User: The target is a bacterial O-methyltransferase domain-containing protein: MHLVSKDIEKYCKDYSLDDTDLLKELSKTTWETEDKPQMLCGSLVGGLLQMLIKISGAKRVLEIGMFTGYSTLKMAEALPTDGEIHSCELMEKHIVTAKSWFKKSDVNYKISIHKGEAEESLEEFRAGSFDMMFVDADKTGYPEYYRKGTMLLKKGGIAIFDNMLWSGSVLNPEDDDAKALRETAELIKNDSRLEQLLLPVRDGLMIYRKII

The starting binder is an antibody Fv: VH: QVQLQQSDAELVKPGASVKISCKASGYTFINEAMHWAKQKPEQGLEWIGYINPATGVTKYNEKFKGKATLTADKSSSTAYMQLNSLTSEDSAVYFCKREIEHHWGQGTTLTVSS VL: DIQMTQSPASLSVSVGETVTITCRASENVKIFFAWYQQKQGKSPQLLVYAASSLGDGVPSRFSGSGSGTQYSLKINSLQSEDFGSYYCQHDRHRRLTFGGGTRLEIK

In silico complex, binder last:
Amino acid sequence: MHLVSKDIEKYCKDYSLDDTDLLKELSKTTWETEDKPQMLCGSLVGGLLQMLIKISGAKRVLEIGMFTGYSTLKMAEALPTDGEIHSCELMEKHIVTAKSWFKKSDVNYKISIHKGEAEESLEEFRAGSFDMMFVDADKTGYPEYYRKGTMLLKKGGIAIFDNMLWSGSVLNPEDDDAKALRETAELIKNDSRLEQLLLPVRDGLMIYRKII
Amino acid sequence: QVQLQQSDAELVKPGASVKISCKASGYTFINEAMHWAKQKPEQGLEWIGYINPATGVTKYNEKFKGKATLTADKSSSTAYMQLNSLTSEDSAVYFCKREIEHHWGQGTTLTVSS
Amino acid sequence: DIQMTQSPASLSVSVGETVTITCRASENVKIFFAWYQQKQGKSPQLLVYAASSLGDGVPSRFSGSGSGTQYSLKINSLQSEDFGSYYCQHDRHRRLTFGGGTRLEIK
Repeated sequence: MHLVSKDIEKYCKDYSLDDTDLLKELSKTTWETEDKPQMLCGSLVGGLLQMLIKISGAKRVLEIGMFTGYSTLKMAEALPTDGEIHSCELMEKHIVTAKSWFKKSDVNYKISIHKGEAEESLEEFRAGSFDMMFVDADKTGYPEYYRKGTMLLKKGGIAIFDNMLWSGSVLNPEDDDAKALRETAELIKNDSRLEQLLLPVRDGLMIYRKII
Repeated sequence: QVQLQQSDAELVKPGASVKISCKASGYTFINEAMHWAKQKPEQGLEWIGYINPATGVTKYNEKFKGKATLTADKSSSTAYMQLNSLTSEDSAVYFCKREIEHHWGQGTTLTVSS
Repeated sequence: DIQMTQSPASLSVSVGETVTITCRASENVKIFFAWYQQKQGKSPQLLVYAASSLGDGVPSRFSGSGSGTQYSLKINSLQSEDFGSYYCQHDRHRRLTFGGGTRLEIK
């Protein structure tokens, strides 16, 4: 399902800050070589993540799902010189690919990679230690990433969950992914600790802020 | 060029402690966890534990809890393993190993002898 | 803990032969599986990660396969530099367990 025409989306991209040459090369290579290149969040979501980092003054970012490293680099570029991003990734093949891109950047020193199942990696972090969290991983895991990830956010911290519309499947969920995404939206809506906003941008962005 | 440079071989008395170092160069130390392994002659490799230098978090093989202590110094890009209450059973070659890139240090031979 | 049973323990073969080494895990270890080569007096060197992906610079005569609890390393057309010890390893749950090793010797 297309929320906006491809021409309107292109217009938006054309009037947004361009990706760096490195990020353009990363995106092109991902589209040429990966089985599921559509897993890239894209320059509009990446640009929003950068804006949120700069506006909030975030210094410590948690990422759940790294893929080939596009969003990791976008966020690391926006972090202050003493900022850190901690990325959880299950697939070692994706980690190897992402690290090859990180080595070419001047922000590699901000990045820490946590290999393995994200649910286990999240248990290693201290509660209330992150300013911002971005979730773009296996959809059936989203309820647990919400539960554990919210505990890891500081008071006033923000979370962004990608793909919260699942091309519209959340309206009548039939598969496990759509059911998990709808469950996650319901959990977030009913959580009195949070202020939430579900945006119809790309495949849907749930943004929430931890107020307690 | 990546290098994990371990400290020199050690000859120590039973009951002593030793601290083995693993200095990382040619990559960004905080990018990934560092593991440690033990290898005795005629025996295979045995995992000791890991440390995440970005967070300081450690995990140990139950067999080595109380025997080994893992630390890391971000400023010098160096991981350390301290072994306590040494016995002849601790005589082995000890390796540090990167979790993701799978590079290994050259090994540190520990000999515990009276 | 997940146990790893590696076989055979030793193998005597000639240059040019094809060799298969197997490793069985007591539990499902999914893609969290690697193979290493170790020359005498040296540290282990990566051959295969994520069950079937070749490490950088590893010759294509090496291949890894398997899933779940059964994994294999195959060496086609053995070369003289391939003699040494081989170890399987899982890292599921970020805990490493190594197989007992396979000593590959010249016949």

Where do they meet?

Expert: All structures and binding effects here are computed rather than observed. The site spans helices bearing Glu92, Lys99 and Glu124, a strand from Ile111 to Lys115, and nearby loops. H: and L: mark the binder's heavy and light chains, each numbered sequentially; unprefixed residues are the target's.

User: Each round builds on the running best. Would H:p.Glu99Arg, H:p.Glu101Arg, L:p.Tyr49Ile and L:p.Arg94Pro together strengthen the grip?

Expert: No, the predicted grip is far weaker, and no reliable pose emerges. Arginines replace acids near Lys115 and Lys99, inviting repulsion. The L:Tyr49 ring against Glu92 and Val96 also goes, as does the L:Arg94 salt bridge to Glu124. Blame cannot be apportioned.

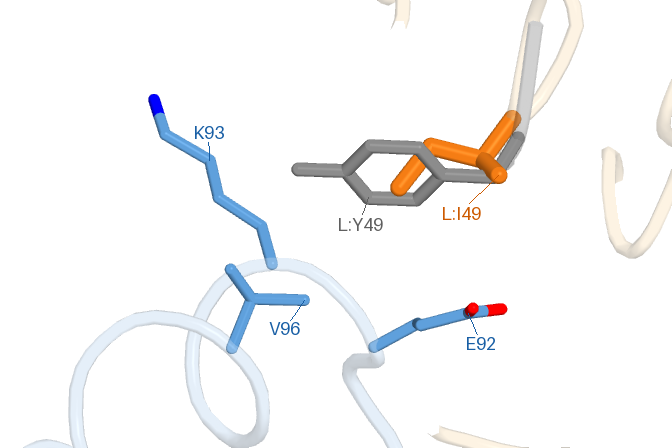
L:p.Tyr49Ile is overlaid on the earlier pose, with the old side chain gray, the new one orange, and target residues Glu92, Lys93 and Val96 blue. Dashes in these pictures mark polar contacts in a single prediction; a bond that most other predictions lack is treated as absent in the text.

User: True or false: H:p.Asn31Ile strengthens binding.

Expert: False; predicted binding gets much weaker. H:Asn31 hydrogen-bonds to Asn108 and the backbones of Asn108 and Ile111. Isoleucine keeps the backbone pairing with Ile113 and rests against Lys99 and Ile113, but that apparently cannot replace the amide's bonds.

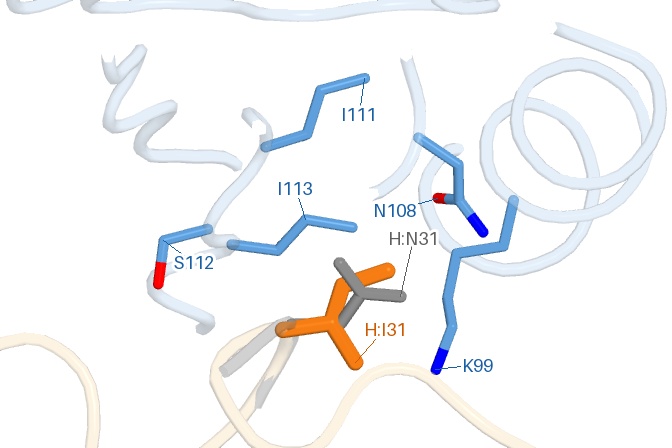
H:p.Asn31Ile is shown with Lys99, Asn108, Ile111 and Ile113.

User: Does H:p.Ile100Lys do anything to binding?

Expert: Yes, it sharply weakens predicted binding, leaving the pose uncertain. H:Ile100 nestles among Ile95, Lys99, Ile113 and Lys115. Lysine probably brings positive charge into a greasy pocket already flanked by it.

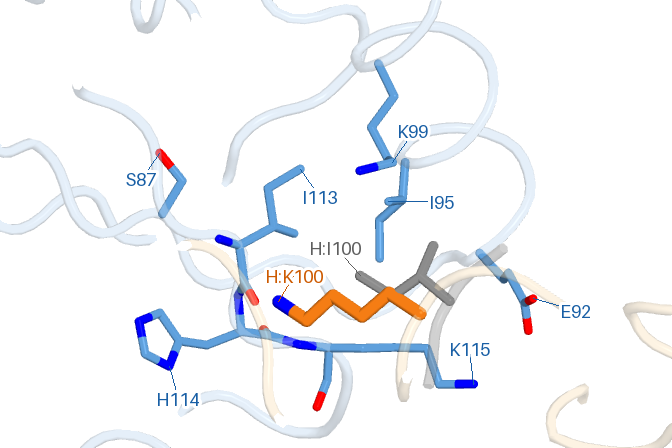
H:p.Ile100Lys is overlaid on the earlier pose beside Ile95, Lys99, Ile113 and Lys115.

User: Is complex formation favoured or disfavoured by L:p.Asp91Glu with L:p.Arg94Glu?

Expert: Strongly disfavoured, by prediction. L:Glu91 keeps the salt bridge to Lys115. L:Glu94 hydrogen-bonds to Ser121 but faces Glu124 with like charge where arginine paired with it, making this the likelier cause.

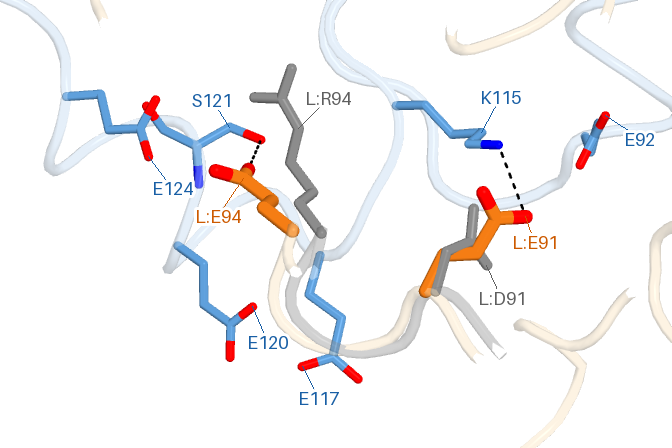
L:p.Arg94Glu and L:p.Asp91Glu are shown with Glu92, Lys115, Ser121 and Glu124.

User: Identify the impact of L:p.Arg92Thr.

Expert: Predicted binding strength drops steeply. L:Arg92 forms a salt bridge with Glu117, whereas short, neutral threonine makes no lasting contact. New packing by L:Phe32 and H:Glu99 evidently fails to compensate.

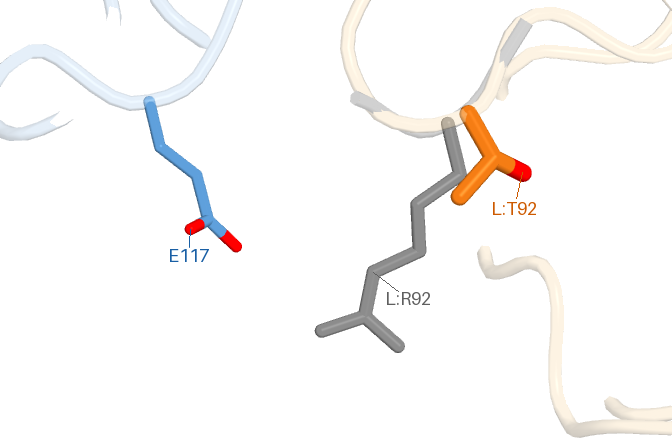
L:p.Arg92Thr is shown with Glu117.

User: Do H:p.Ile30Pro, H:p.Arg98Leu, H:p.Glu101Pro and L:p.Tyr49Arg disrupt association?

Expert: Yes, predicted association is severely disrupted, with no dependable pose. Leucine removes a like charge near Lys99, but prolines could distort the loops where H:Ile30 bonds to Ser112 and H:Glu101 touches Lys99. Arginine also replaces the ring lying against Glu92 and Val96. Any of these could matter.

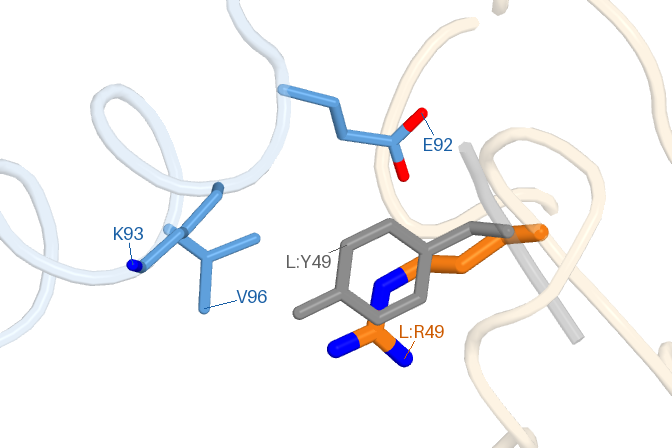
L:p.Tyr49Arg is shown with Glu92, Lys93 and Val96.

User: Would H:p.Val57His with L:p.Arg92Asn tighten the grip?

Expert: No, the modelled grip loosens greatly. Histidine leans on Glu124 as valine does, but L:Asn92 loses the Glu117 salt bridge. That echoes the threonine result, suggesting this position needs reach and positive charge.

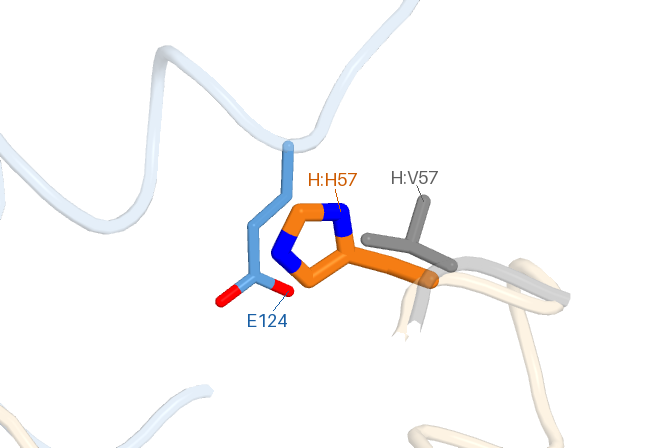
H:p.Val57His is shown with Glu124.

User: True or false: H:p.Glu32Tyr, H:p.Tyr50Phe, H:p.Ile100Phe and L:p.Lys30Asn improve binding.

Expert: False; predicted binding is far weaker and the pose unresolved. The swaps remove the charges pairing H:Glu32 with Lys99 and L:Lys30 with Glu117, plus the H:Tyr50 hydroxyl bonded to Glu124. Phenylalanine may also crowd the H:Ile100 pocket. These effects cannot be separated.

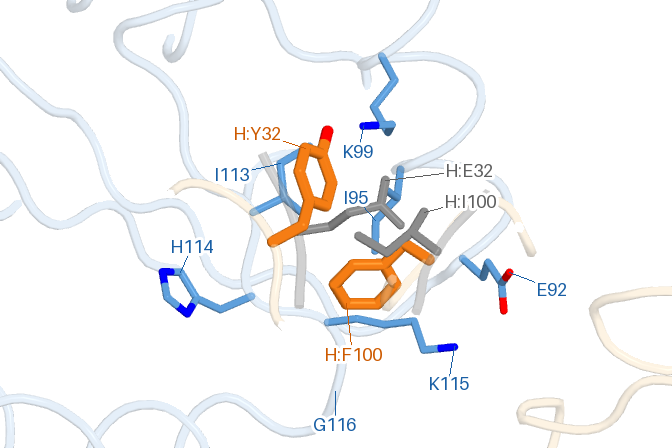
H:p.Ile100Phe and H:p.Glu32Tyr are overlaid on the earlier pose beside Ile95, Lys99, Ile113 and Lys115.

User: Do H:p.Ile30Thr, H:p.Glu32Asp, H:p.His102Tyr and L:p.Ile31Ser change binding at all?

Expert: Yes, they weaken it in the prediction. H:Thr30 keeps the backbone bond to Ser112 but loses packing on Ile111 and Ser112. The shorter H:Asp32 misses Lys99, and L:Ser31 gives up Met91, while H:Tyr102 preserves the hydrogen bond to Glu92. The losses plausibly add up.

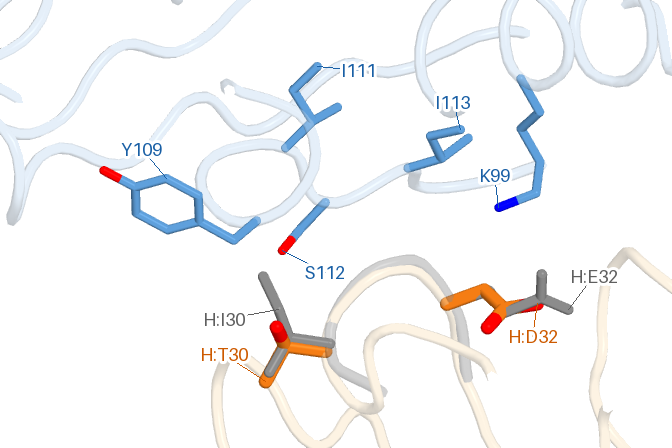
H:p.Ile30Thr and H:p.Glu32Asp are shown with Lys99, Ile111, Ser112 and Ile113.

User: Do H:p.Thr28Asn and H:p.Thr55Tyr favour or disfavour the complex?

Expert: They heavily disfavour it in the model, which finds no convincing pose. H:Thr28 sits against Asn108 and Tyr109, and H:Thr55 just grazes His86, His114 and Phe125. Asparagine may pack poorly, or tyrosine may be too bulky.

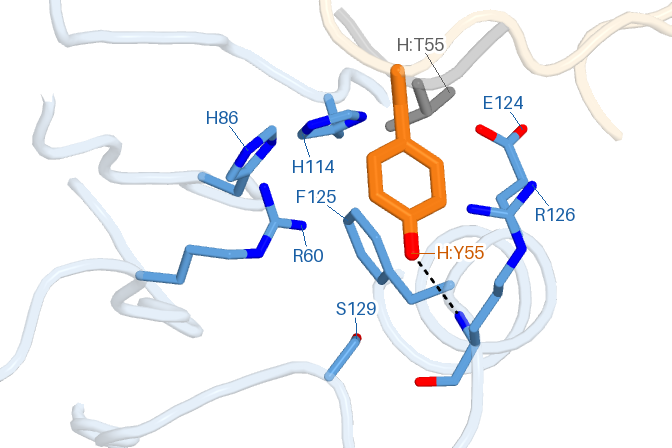
H:p.Thr55Tyr is shown with His86, His114 and Phe125.

User: Identify the impact of H:p.Thr28Val with L:p.Ser52Asp.

Expert: Predicted binding strength increases, making this the running best. Valine keeps threonine's shape and its packing on Asn108 and Tyr109. L:Asp52 forms a salt bridge with Lys93 where serine has no stable contact, and H:Lys74 and H:Glu101 gain bridges to Glu84 and Lys103. Charge pairing may help, though neither swap is tested alone.

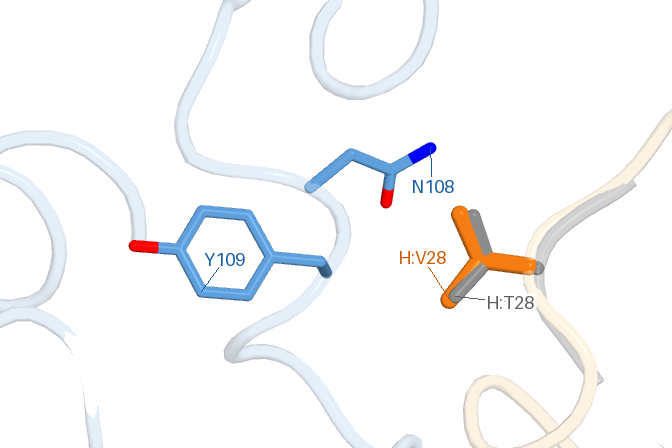
H:p.Thr28Val is shown with Asn108 and Tyr109.

User: Does H:p.Thr55Ile disrupt association?

Expert: No, predicted association is promoted, and the swap joins the running best. Both side chains touch Phe125, and the H:Lys74 bridge disappears, so the contacts alone don't explain the gain. A modest hydrophobic side chain probably suits the aromatic ring better than a hydroxyl does.

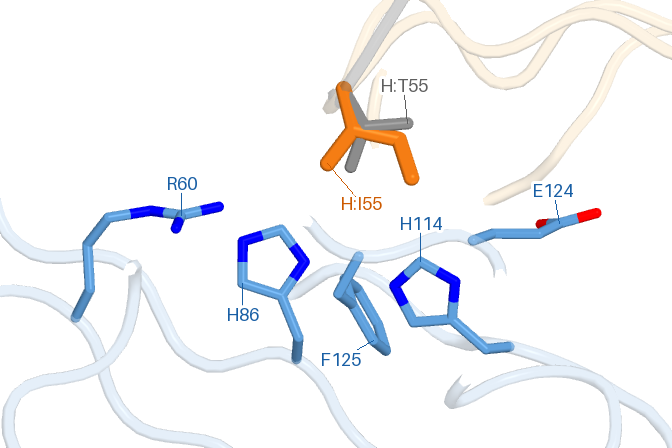
H:p.Thr55Ile is shown with His86, His114, Glu124 and Phe125.

User: Would H:p.Ile30Val with L:p.Phe32Val strengthen the grip?

Expert: No, predicted binding stays roughly where it is, so neither is kept. H:Val30 retains the Ser112 backbone bond, which needs no particular side chain. L:Val32 loses contact with Leu90, perhaps offset by gains elsewhere, including L:Arg94 bonding to the Lys115 backbone.

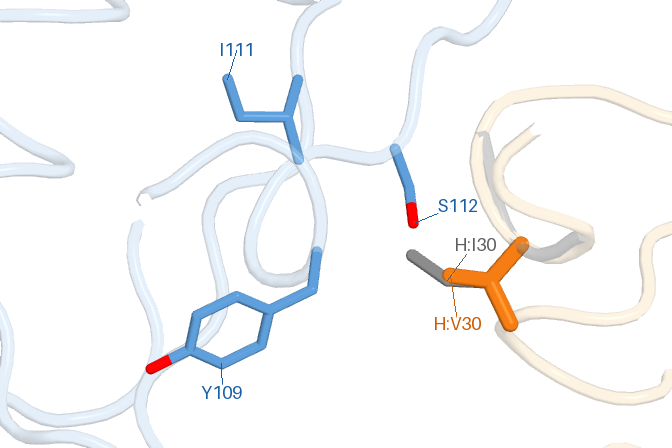
H:p.Ile30Val is shown with Tyr109, Ile111 and Ser112.

User: True or false: H:p.Ile30Leu, H:p.Asn31Gln, H:p.Val57Ala and L:p.Arg94Lys strengthen binding.

Expert: True, predicted binding improves, and all four enter the running best. The longer H:Gln31 keeps asparagine's hydrogen bonds, adds one to Lys99 and packs against Ile113. L:Lys94 trades the Glu124 salt bridge for hydrogen bonds to Ser121 and the Lys115 backbone, lying along Glu120 and Ser121. H:Leu30 and H:Ala57 preserve the contacts with Ser112 and Glu124. The richer bonding may explain the gain, but the credit belongs to the set.

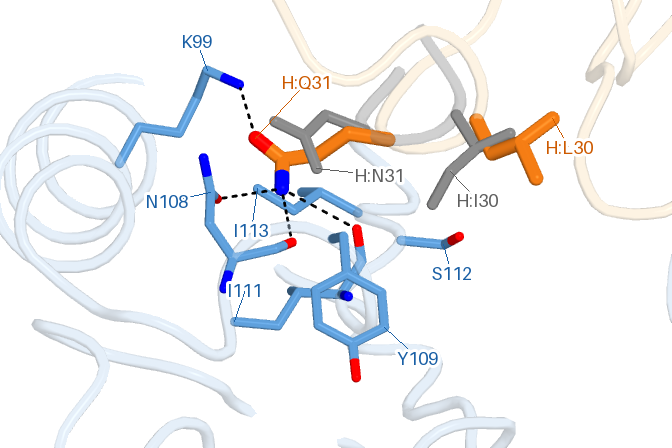
H:p.Asn31Gln and H:p.Ile30Leu are shown with Lys99, Asn108, Ile111, Ser112 and Ile113.

User: Does H:p.Glu101Gly do anything to binding?

Expert: Not really; it is predicted to be neutral and is not kept. Glycine gives up salt bridges to Lys99 and Lys103, so these seem to contribute little, perhaps because water competes for the charges.

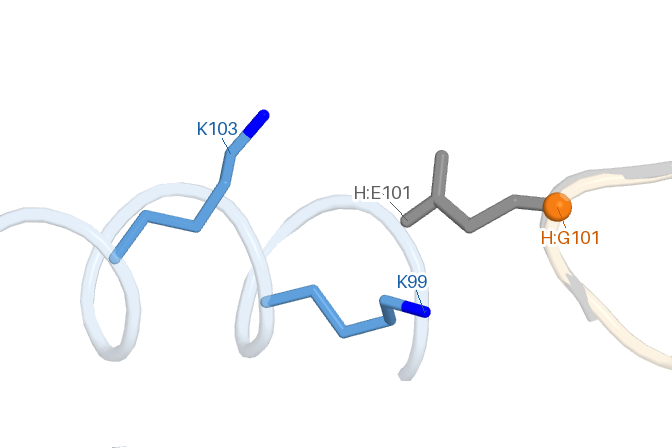
H:p.Glu101Gly is shown with Lys99 and Lys103.

User: Is complex formation favoured or disfavoured by H:p.Asn52Trp with L:p.Lys94Gly?

Expert: Greatly disfavoured, as modelled. Tryptophan exchanges a hydrogen bond to His114 for packing on His114, Ser121 and Glu124. Glycine forfeits all of L:Lys94's contacts, and H:Ile100 slips off Lys115. Added bulk apparently cannot replace the polar bonds, though either swap could be responsible.

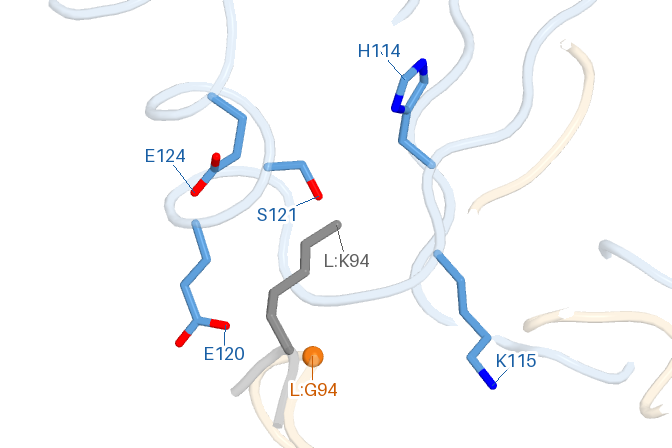
L:p.Lys94Gly is shown with Lys115, Glu120, Ser121 and Glu124.

User: Which design is best overall?

Expert: The one from round fourteen, with a confidently modelled interface and far better predicted binding than the start: VH: QVQLQQSDAELVKPGASVKISCKASGYVFLQEAMHWAKQKPEQGLEWIGYINPAIGATKYNEKFKGKATLTADKSSSTAYMQLNSLTSEDSAVYFCKREIEHHWGQGTTLTVSS VL: DIQMTQSPASLSVSVGETVTITCRASENVKIFFAWYQQKQGKSPQLLVYAADSLGDGVPSRFSGSGSGTQYSLKINSLQSEDFGSYYCQHDRHKRLTFGGGTRLEIK

It carries H:p.Thr28Val, H:p.Ile30Leu, H:p.Asn31Gln, H:p.Thr55Ile, H:p.Val57Ala, L:p.Ser52Asp and L:p.Arg94Lys, although the L:Asp52 bridge to Lys93 is not among its final contacts.

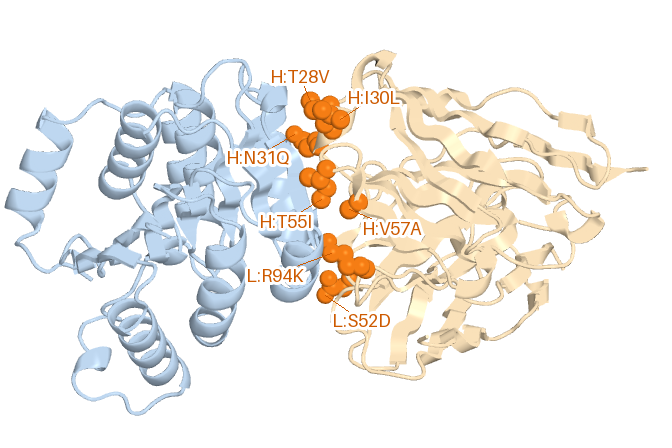
The final complex shows the target in pale blue, the binder in pale orange, and side chains that differ from the start as orange spheres.

User: What does this target want from a binder?

Expert: Single swaps give the clearest evidence. The predictions favour an amide at H:31 bonding to Asn108 and Ile111, isoleucine at H:100 in the Ile95 and Ile113 pocket, arginine at L:92 reaching Glu117, and isoleucine at H:55 against Phe125.

More tentatively, grouped swaps favour a long, positive side chain at L:94, glutamate at H:32 facing Lys99, and hydrogen bonds from H:Tyr50 to Glu124 and H:Asn52 to His114. H:101 tolerates losing its side chain, and H:30 appears to accept several aliphatic ones.

The predictions argue against a positive charge at H:100, a hydrophobic replacement for the H:31 amide, and short, neutral residues at L:92. With less certainty, they also discourage an acid at L:94, prolines in the contact loops, and large aromatics at H:52, H:55 or H:100.